Designing an antibody against a Pseudomonas DUF2158 protein

The target is a DUF2158 domain-containing protein from Pseudomonas, possibly just one domain of it. The site is a loop and its neighboring strands, and the binder is an antibody Fv.

Target sequence: MRNILKGDVVRLKSGGPLMTVGNLKEQRAILGFAASTFVLCQWFENEHIMEKWFDAAVLQPAGRDAKEKIRL

Starting design: VH: EVQLQQSGAELVKPGASVKLSCTASGFTHSLSYYHWVKQRPEKGLEWIGRIEPKSGDKKYDPKFQDKATITADTSSNTAYLQLSSLTSEDTAVYYCAGTGSYYRMYWGQGTTLTVSS VL: DIQMTQSPASLSASVGETVTITCRASGNIGDYVAWYQQKQGKSPQLLVYNTFIEGDGVPSRFSGSGSGTQYSLKINSLQPEDFGSYYCQHTYDDPVTFGGGTKLEIK

Co-folded model of the target and the binder:
Amino acid sequence: MRNILKGDVVRLKSGGPLMTVGNLKEQRAILGFAASTFVLCQWFENEHIMEKWFDAAVLQPAGRDAKEKIRL
Amino acid sequence: EVQLQQSGAELVKPGASVKLSCTASGFTHSLSYYHWVKQRPEKGLEWIGRIEPKSGDKKYDPKFQDKATITADTSSNTAYLQLSSLTSEDTAVYYCAGTGSYYRMYWGQGTTLTVSS
Amino acid sequence: DIQMTQSPASLSASVGETVTITCRASGNIGDYVAWYQQKQGKSPQLLVYNTFIEGDGVPSRFSGSGSGTQYSLKINSLQPEDFGSYYCQHTYDDPVTFGGGTKLEIK
Repeated sequence: MRNILKGDVVRLKSGGPLMTVGNLKEQRAILGFAASTFVLCQWFENEHIMEKWFDAAVLQPAGRDAKEKIRL
Repeated sequence: EVQLQQSGAELVKPGASVKLSCTASGFTHSLSYYHWVKQRPEKGLEWIGRIEPKSGDKKYDPKFQDKATITADTSSNTAYLQLSSLTSEDTAVYYCAGTGSYYRMYWGQGTTLTVSS
Repeated sequence: DIQMTQSPASLSASVGETVTITCRASGNIGDYVAWYQQKQGKSPQLLVYNTFIEGDGVPSRFSGSGSGTQYSLKINSLQPEDFGSYYCQHTYDDPVTFGGGTKLEIK
């Protein structure tokens, strides 16, 4: 079930910084690898914007404090 | 973990045929495809083709369509590459690679084929 | 069939430098690009697939990028163990073809 959307706040299931979803890409099965959703995540590290693609399967939702408070 | 063991080096004469093997061990249920890759001395990698052992589905690069035959035996977890009408252009190292749903790729150690009169 | 034109064919760099290897596809390949490292006398190893996704156990100094027909592999802070050959491969459709390779030599 794919419920991650552009603009969402996520983080790795193992922890780490909060990241903003900048894009999503569906990839079909290739080379015998299963089809997957990939998520372009953005965050700051020492005042530099960082950007990296992650498999959606390693991400979890994580709202901003204001968004999470509103959702509760 | 999956390991792929390839058959030993071959020295053959032009015009002959040869059948190379690649046997998987370990968590072989995680493998869906076997691929064969050719590498001539001081040349790059060339994809020959692939087979899905479960279905028998196979694909080839057109350059190898009349040269190579890929087969597999699911009971022994072994893929095969048969090369026919051998010439000096077939002298190369041949790699097998296994891929599956866990985004891991496993490589055999390579088999050196020398075609010499 | 889609052809991959890889450049440069050879490259020398010092430890600590950042290097970039590029591949151009003869047609759009939907970001279905893989990158491989092959050390002398060894089997190839997958570094990157789907243009951006690092393979299991691959150091973070390796990264892939690109879109359309132009793709790159970047190696940050080059280490002595990075010496070897590098290959791109499109994985868009069969046949999945390799680029011509880049031999990376460490000064």

On the target, the loop runs from Arg28 through Phe33, and the strands contribute Lys25 to Gln27, Ser36, Phe38 and Lys52 to Asp55. Numbering is sequential along each chain, without a standard antibody scheme. Every structure and outcome here is computed, not measured. The starting design, which has no reliable predicted placement on the target, is the first running best.

1. Problem: How does heavy-chain Ser101Thr (CDR-H3) with light-chain Asp31Ala (CDR-L1) compare with the start? Solution: The variant ranks lower and is dropped. It adds a methyl group to one loop and removes a negative charge from another. Neither design docks reliably, so contacts cannot explain the decline.

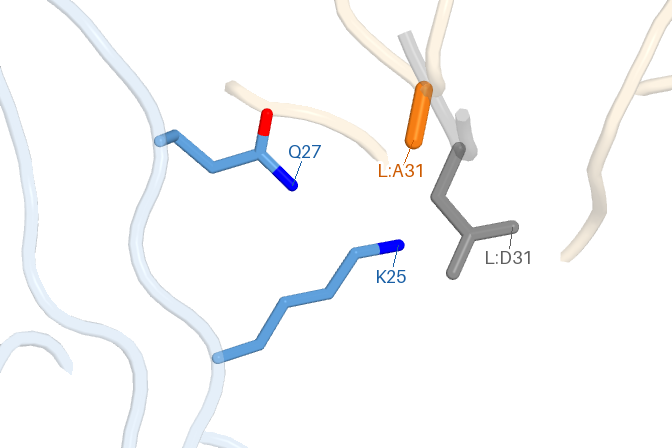
Light-chain Asp31Ala with target Lys25 and Gln27, showing the old side chain in gray, the new in orange and target residues in blue. Only one of the repeated predictions is pictured each time, with dashes for its possible hydrogen bonds; the text counts only contacts that most of the models share.

2. Problem: What follows from light-chain Tyr49Arg/Ile53Asn/Tyr92Arg/Val96Pro, spanning the framework, CDR-L2 and CDR-L3? Solution: The calculation disfavors it, and the start remains the running best. Aromatic and aliphatic side chains give way to charged, polar or backbone-constraining ones. Placement stays uncertain, and no single mutation can be blamed.

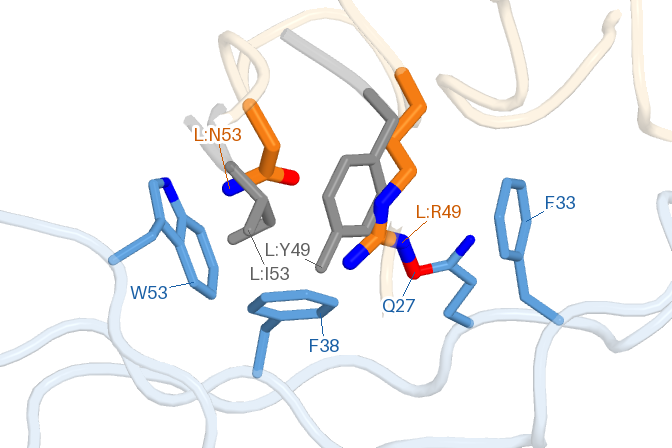
Light-chain Tyr49Arg/Ile53Asn with target Gln27, Phe33, Phe38 and Trp53.

3. Problem: What does heavy-chain Tyr103Arg do in CDR-H3? Solution: It ranks about level with the start and is not kept. The arginine forms a modelled salt bridge with target Asp55, where the tyrosine had no dependable placement, but this charge pair brings no overall gain.

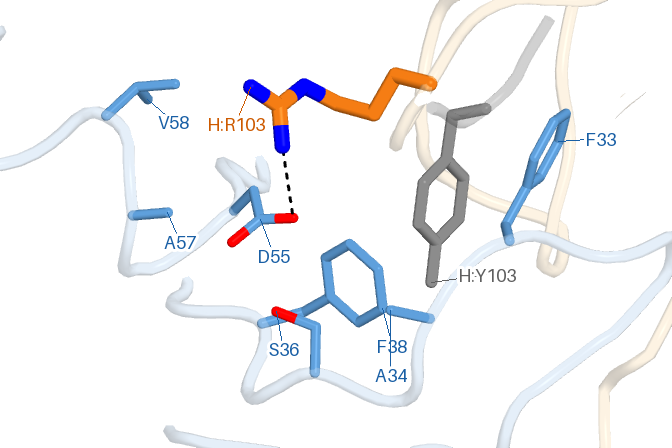
Heavy-chain Tyr103Arg with target Phe33, Ser36, Phe38 and Asp55.

4. Problem: How does heavy-chain Ser32Gly/Ser101Asp, in CDR-H1 and CDR-H3, fare? Solution: The ranking is essentially unchanged, so the start stays. Glycine allows more backbone freedom and aspartate adds charge, yet the variant still finds no definite position on the target.

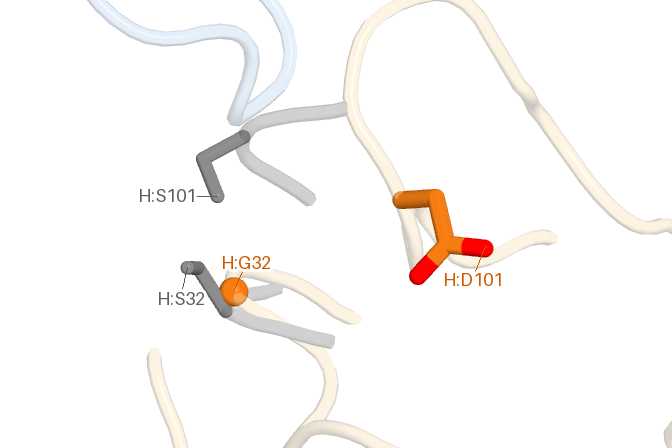
Heavy-chain Ser32Gly/Ser101Asp, with the old binder overlaid on the new pose and no target residue near enough to draw.

5. Problem: What about heavy-chain Thr99Ile in CDR-H3 with light-chain Tyr32Asn/Ile53Trp/Tyr92Pro, across the light-chain CDRs? Solution: This is a poorer predicted binder and is discarded. It removes a threonine hydroxyl and two tyrosine rings while adding bulk to CDR-L2. Without a trustworthy pose, the cause remains open.

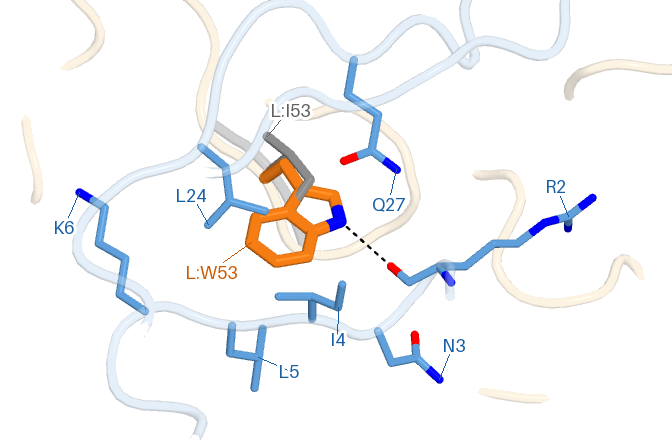
Light-chain Ile53Trp with target residues including Ile4, Leu5, Leu24 and Gln27, the old binder overlaid on the new pose.

6. Problem: What is the effect of light-chain Gly30Asp in CDR-L1? Solution: The variant ranks higher and becomes the running best. The binder now has a defined pose, although Asp30 only grazes target Lys25 and Gln27. Its charge may suit the lysine, or replacing glycine may steady the loop, but such faint contact settles neither idea.

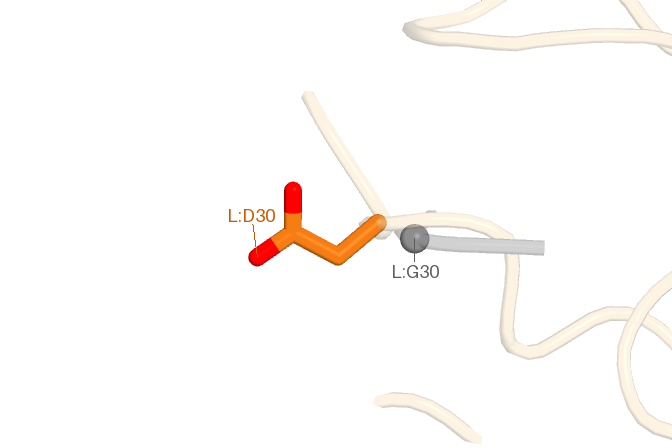
Light-chain Gly30Asp, with no target residue near enough to draw.

7. Problem: How does heavy-chain Arg104Tyr, in CDR-H3, compare with the running best? Solution: By the model it is less likely to bind, so Arg104 stays. The arginine only brushes target Phe33, yet with tyrosine the pose becomes unreliable. That light contact hardly explains the loss, and arginine may instead support the binder's own structure.

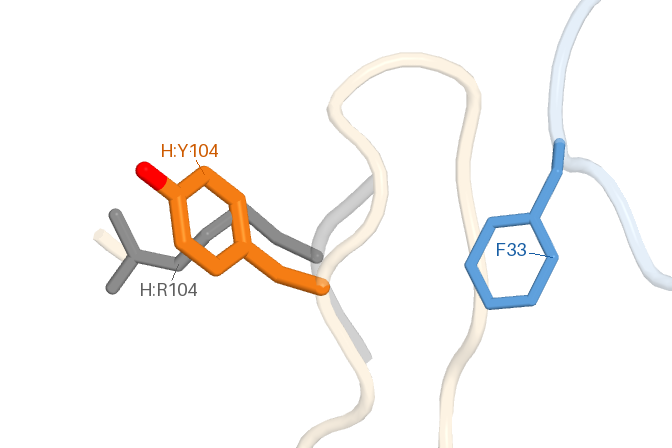
Heavy-chain Arg104Tyr with target Phe33.

8. Problem: What happens with light-chain Tyr32Phe in CDR-L1? Solution: It ranks lower and is set aside. Tyr32 lies against target Gln27, Arg28 and Ile30, hydrogen bonding to Gln27 and the Arg28 backbone. Phenylalanine lacks only the hydroxyl, yet no dependable pose remains, suggesting that this polar group helps anchor the binder.

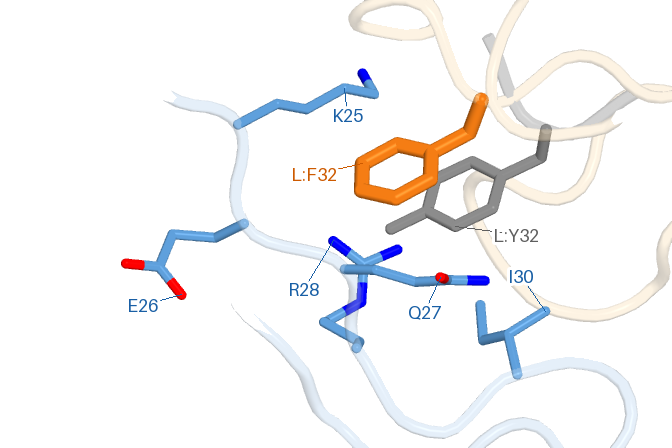
Light-chain Tyr32Phe with target Gln27, Arg28 and Ile30.

9. Problem: How does heavy-chain Tyr33Trp/Tyr103Asn (CDR-H1, CDR-H3) with light-chain Ile53Met/Thr91Leu (CDR-L2, CDR-L3) fare? Solution: The calculation favors it, and all four mutations carry forward. Heavy-chain Trp33 covers target Leu31 as well as Gly32, and heavy-chain Arg50 also reaches Leu31. Heavy-chain Asn103 trades tyrosine's packing on target Ser36 and Phe38 for hydrogen bonds to Gln27 and Ser36, while still touching Phe33. Flexible light-chain Met53 adds target Phe54 to Phe38 and Trp53, and light-chain Leu91 keeps threonine's contact with Leu31. Target Gln27 loses its hydrogen bond to light-chain Tyr32 and its contact with light-chain Asn50. Wider nonpolar packing and new hydrogen bonds may both help, but no mutation is isolated.

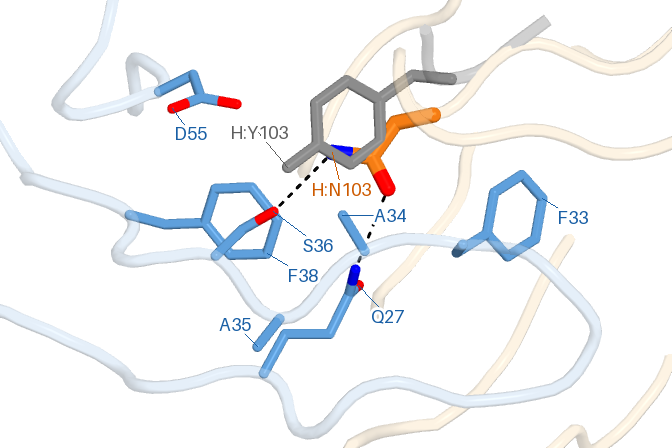
Heavy-chain Tyr103Asn with target Gln27, Phe33, Ser36 and Phe38.

10. Problem: What does heavy-chain His35Asn do in CDR-H1? Solution: The result is a poorer predicted binder, and His35 is retained. Histidine rests against target Leu31, whereas the smaller asparagine makes no lasting target contact. Heavy-chain Asn103 also swaps its hydrogen bond to target Gln27 for one to the Ala34 backbone, and heavy-chain Thr99 shifts from Phe33 to Gly32. The ring probably helps seat the target loop.

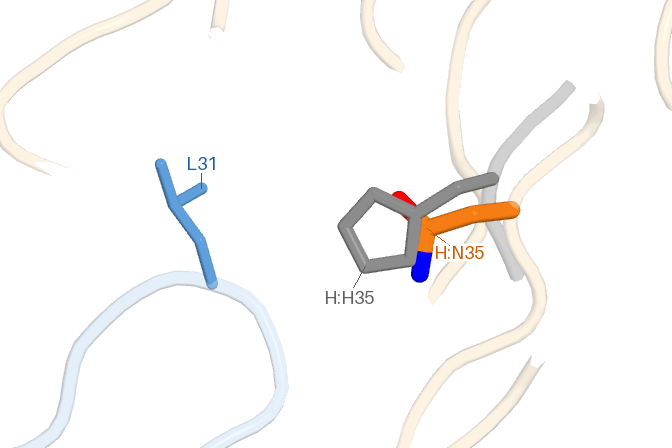
Heavy-chain His35Asn with target Leu31.

11. Problem: How does light-chain Asn50His, in CDR-L2, compare? Solution: The model rates it more likely to bind, making it the running best. Asparagine touches only target Phe38, while histidine also reaches Gln27, and a polar ring plausibly suits this mixed aromatic and polar patch. Heavy-chain Thr99 gains contact with target Gly32, though the light-chain Asp30 backbone loses a hydrogen bond to Lys25.

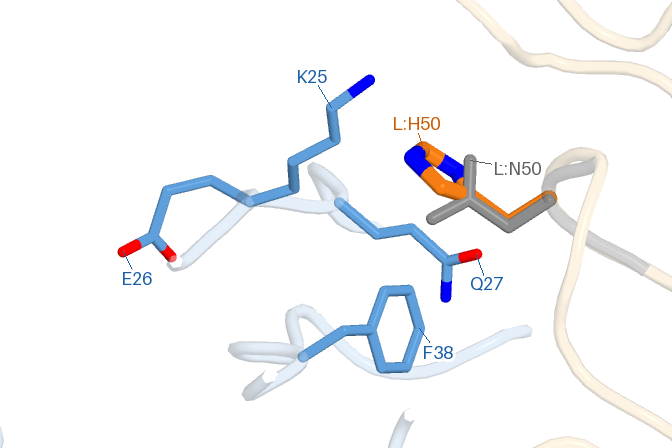
Light-chain Asn50His with target Gln27 and Phe38.

12. Problem: What comes of light-chain Tyr32His/Leu91Asn, in CDR-L1 and CDR-L3? Solution: This pair is disfavored by the calculation and dropped. His32 keeps the Gln27 contact and the hydrogen bond to the target Arg28 backbone, but loses tyrosine's packing on Arg28 and Ile30. Asn91 touches target Phe33 as well as Leu31, and hydrogen bonds from the heavy chain to the loop backbone rearrange. The smaller ring at position 32 may be the cost, though the mutations are not separated.

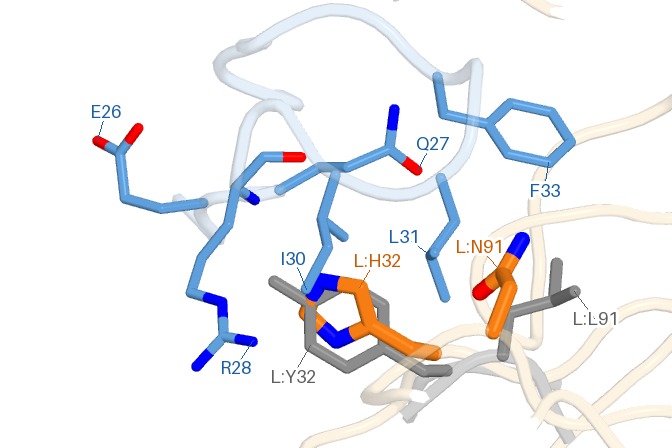
Light-chain Tyr32His/Leu91Asn with target Gln27, Arg28, Ile30, Leu31 and Phe33.

13. Problem: What is the effect of light-chain Leu91Arg in CDR-L3? Solution: It ranks higher and is adopted. Leucine touches only target Leu31, while arginine also reaches Phe33, perhaps because its long chain and flat charged tip suit an aromatic neighbor. Heavy-chain His35 gains a hydrogen bond to the Leu31 backbone, and heavy-chain Ser32 meets Gly32, while heavy-chain Arg50 and Thr99 lose packing on Leu31 and Gly32 respectively. The Asn91 variant also gains the Phe33 contact and the His35 bond, so these alone do not guarantee improvement.

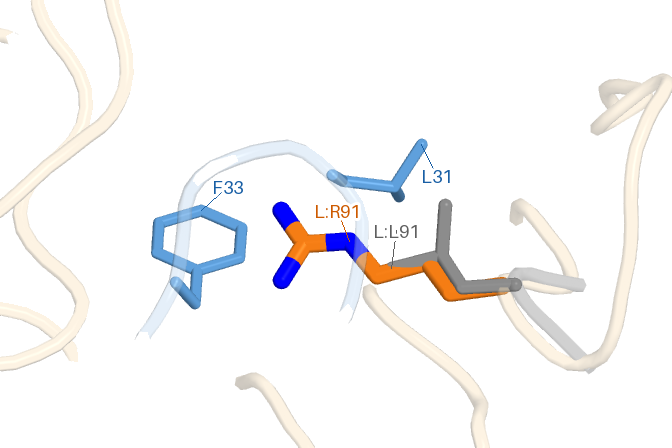
Light-chain Leu91Arg with target Leu31 and Phe33.

14. Problem: How does heavy-chain Ser55Asn (CDR-H2) with light-chain Asp94Glu (CDR-L3) fare? Solution: The variant is a better predicted binder, and both mutations are kept. Heavy-chain position 55 has no persistent target contact either way. Glu94, one methylene longer than aspartate, turns a glancing touch on target Leu31 into packing, and heavy-chain Thr99 regains Gly32. The extra reach is a plausible cause, but is not tested alone.

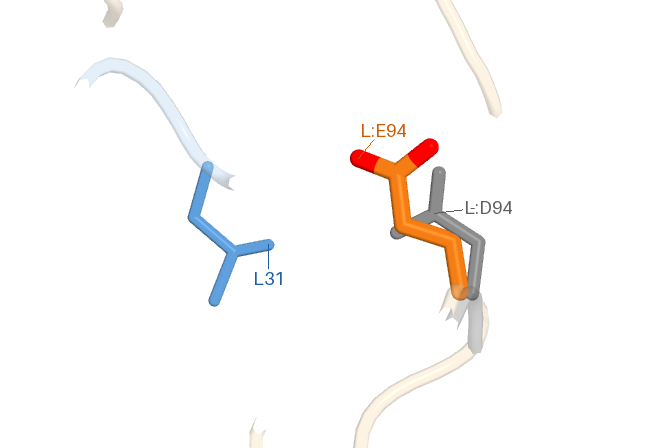
Light-chain Asp94Glu with target Leu31.

15. Problem: What does heavy-chain Gly100Ser do in CDR-H3? Solution: It ranks about the same, leaving the running best unchanged. Either residue only skims target Gly32 and Phe33. Heavy-chain Ser32 gains a hydrogen bond to the Gly32 backbone, and the heavy-chain Ser101 backbone bonds to those of Gly32 and Ala34, while heavy-chain Thr99 loses its Gly32 packing. The added bonds yield no net advantage.

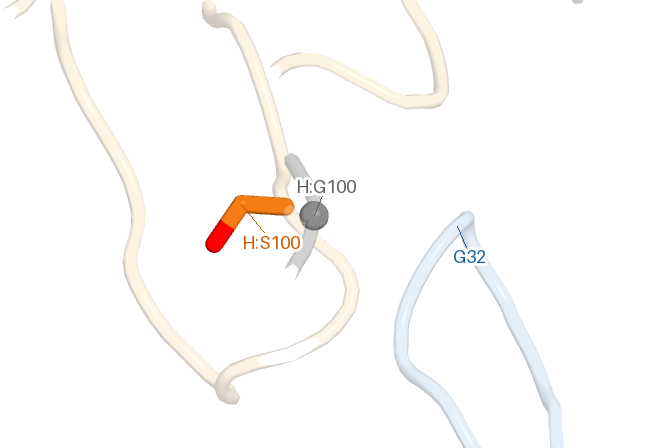
Heavy-chain Gly100Ser with target Gly32.

The overall best is variant 14, which ranks far above the start and has a confidently predicted interface. It carries heavy-chain Tyr33Trp/Ser55Asn/Tyr103Asn and light-chain Gly30Asp/Asn50His/Ile53Met/Thr91Arg/Asp94Glu.

Final design: VH: EVQLQQSGAELVKPGASVKLSCTASGFTHSLSWYHWVKQRPEKGLEWIGRIEPKNGDKKYDPKFQDKATITADTSSNTAYLQLSSLTSEDTAVYYCAGTGSYNRMYWGQGTTLTVSS VL: DIQMTQSPASLSASVGETVTITCRASGNIDDYVAWYQQKQGKSPQLLVYHTFMEGDGVPSRFSGSGSGTQYSLKINSLQPEDFGSYYCQHRYDEPVTFGGGTKLEIK

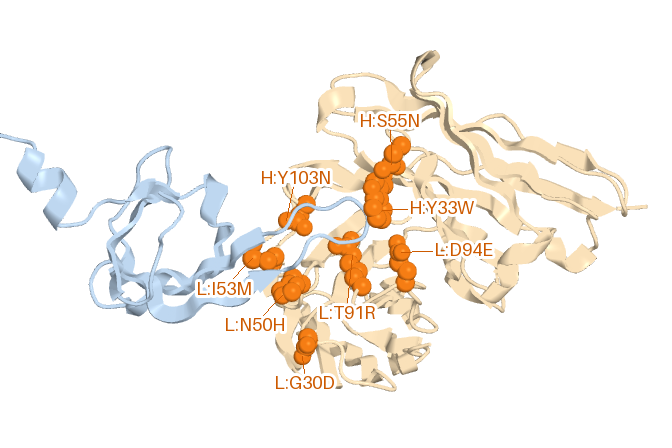
The whole final complex, with the target pale blue, the binder pale orange and side chains that differ from the start as orange spheres.

The predictions favor a binder that surrounds the target's Leu31, Gly32 and Phe33. Rings at heavy-chain Trp33 and His35, long side chains at light-chain Arg91 and Glu94, and nonpolar light-chain Val96 enclose Leu31, while His35 and heavy-chain Thr99 hydrogen bond to its backbone. At the start of the loop, the preferred residue is light-chain Tyr32, offering both a large ring and a hydroxyl.

On the strands, the favored design covers target Phe38 with light-chain Tyr49, His50, Phe52 and Met53, the last two also meeting Trp53. The amide of heavy-chain Asn103 serves target Gln27 and Ser36, and acidic light-chain Asp31 and Glu54 pair with target Lys25 and Lys52. Several of these residues are never tested singly.

The calculations favor keeping light-chain Asp30 and heavy-chain Arg104 despite their slight contacts. They argue against removing the light-chain Tyr32 hydroxyl, shrinking heavy-chain His35 to asparagine, or expecting an extra salt bridge or hydrogen bond to improve predicted binding by itself.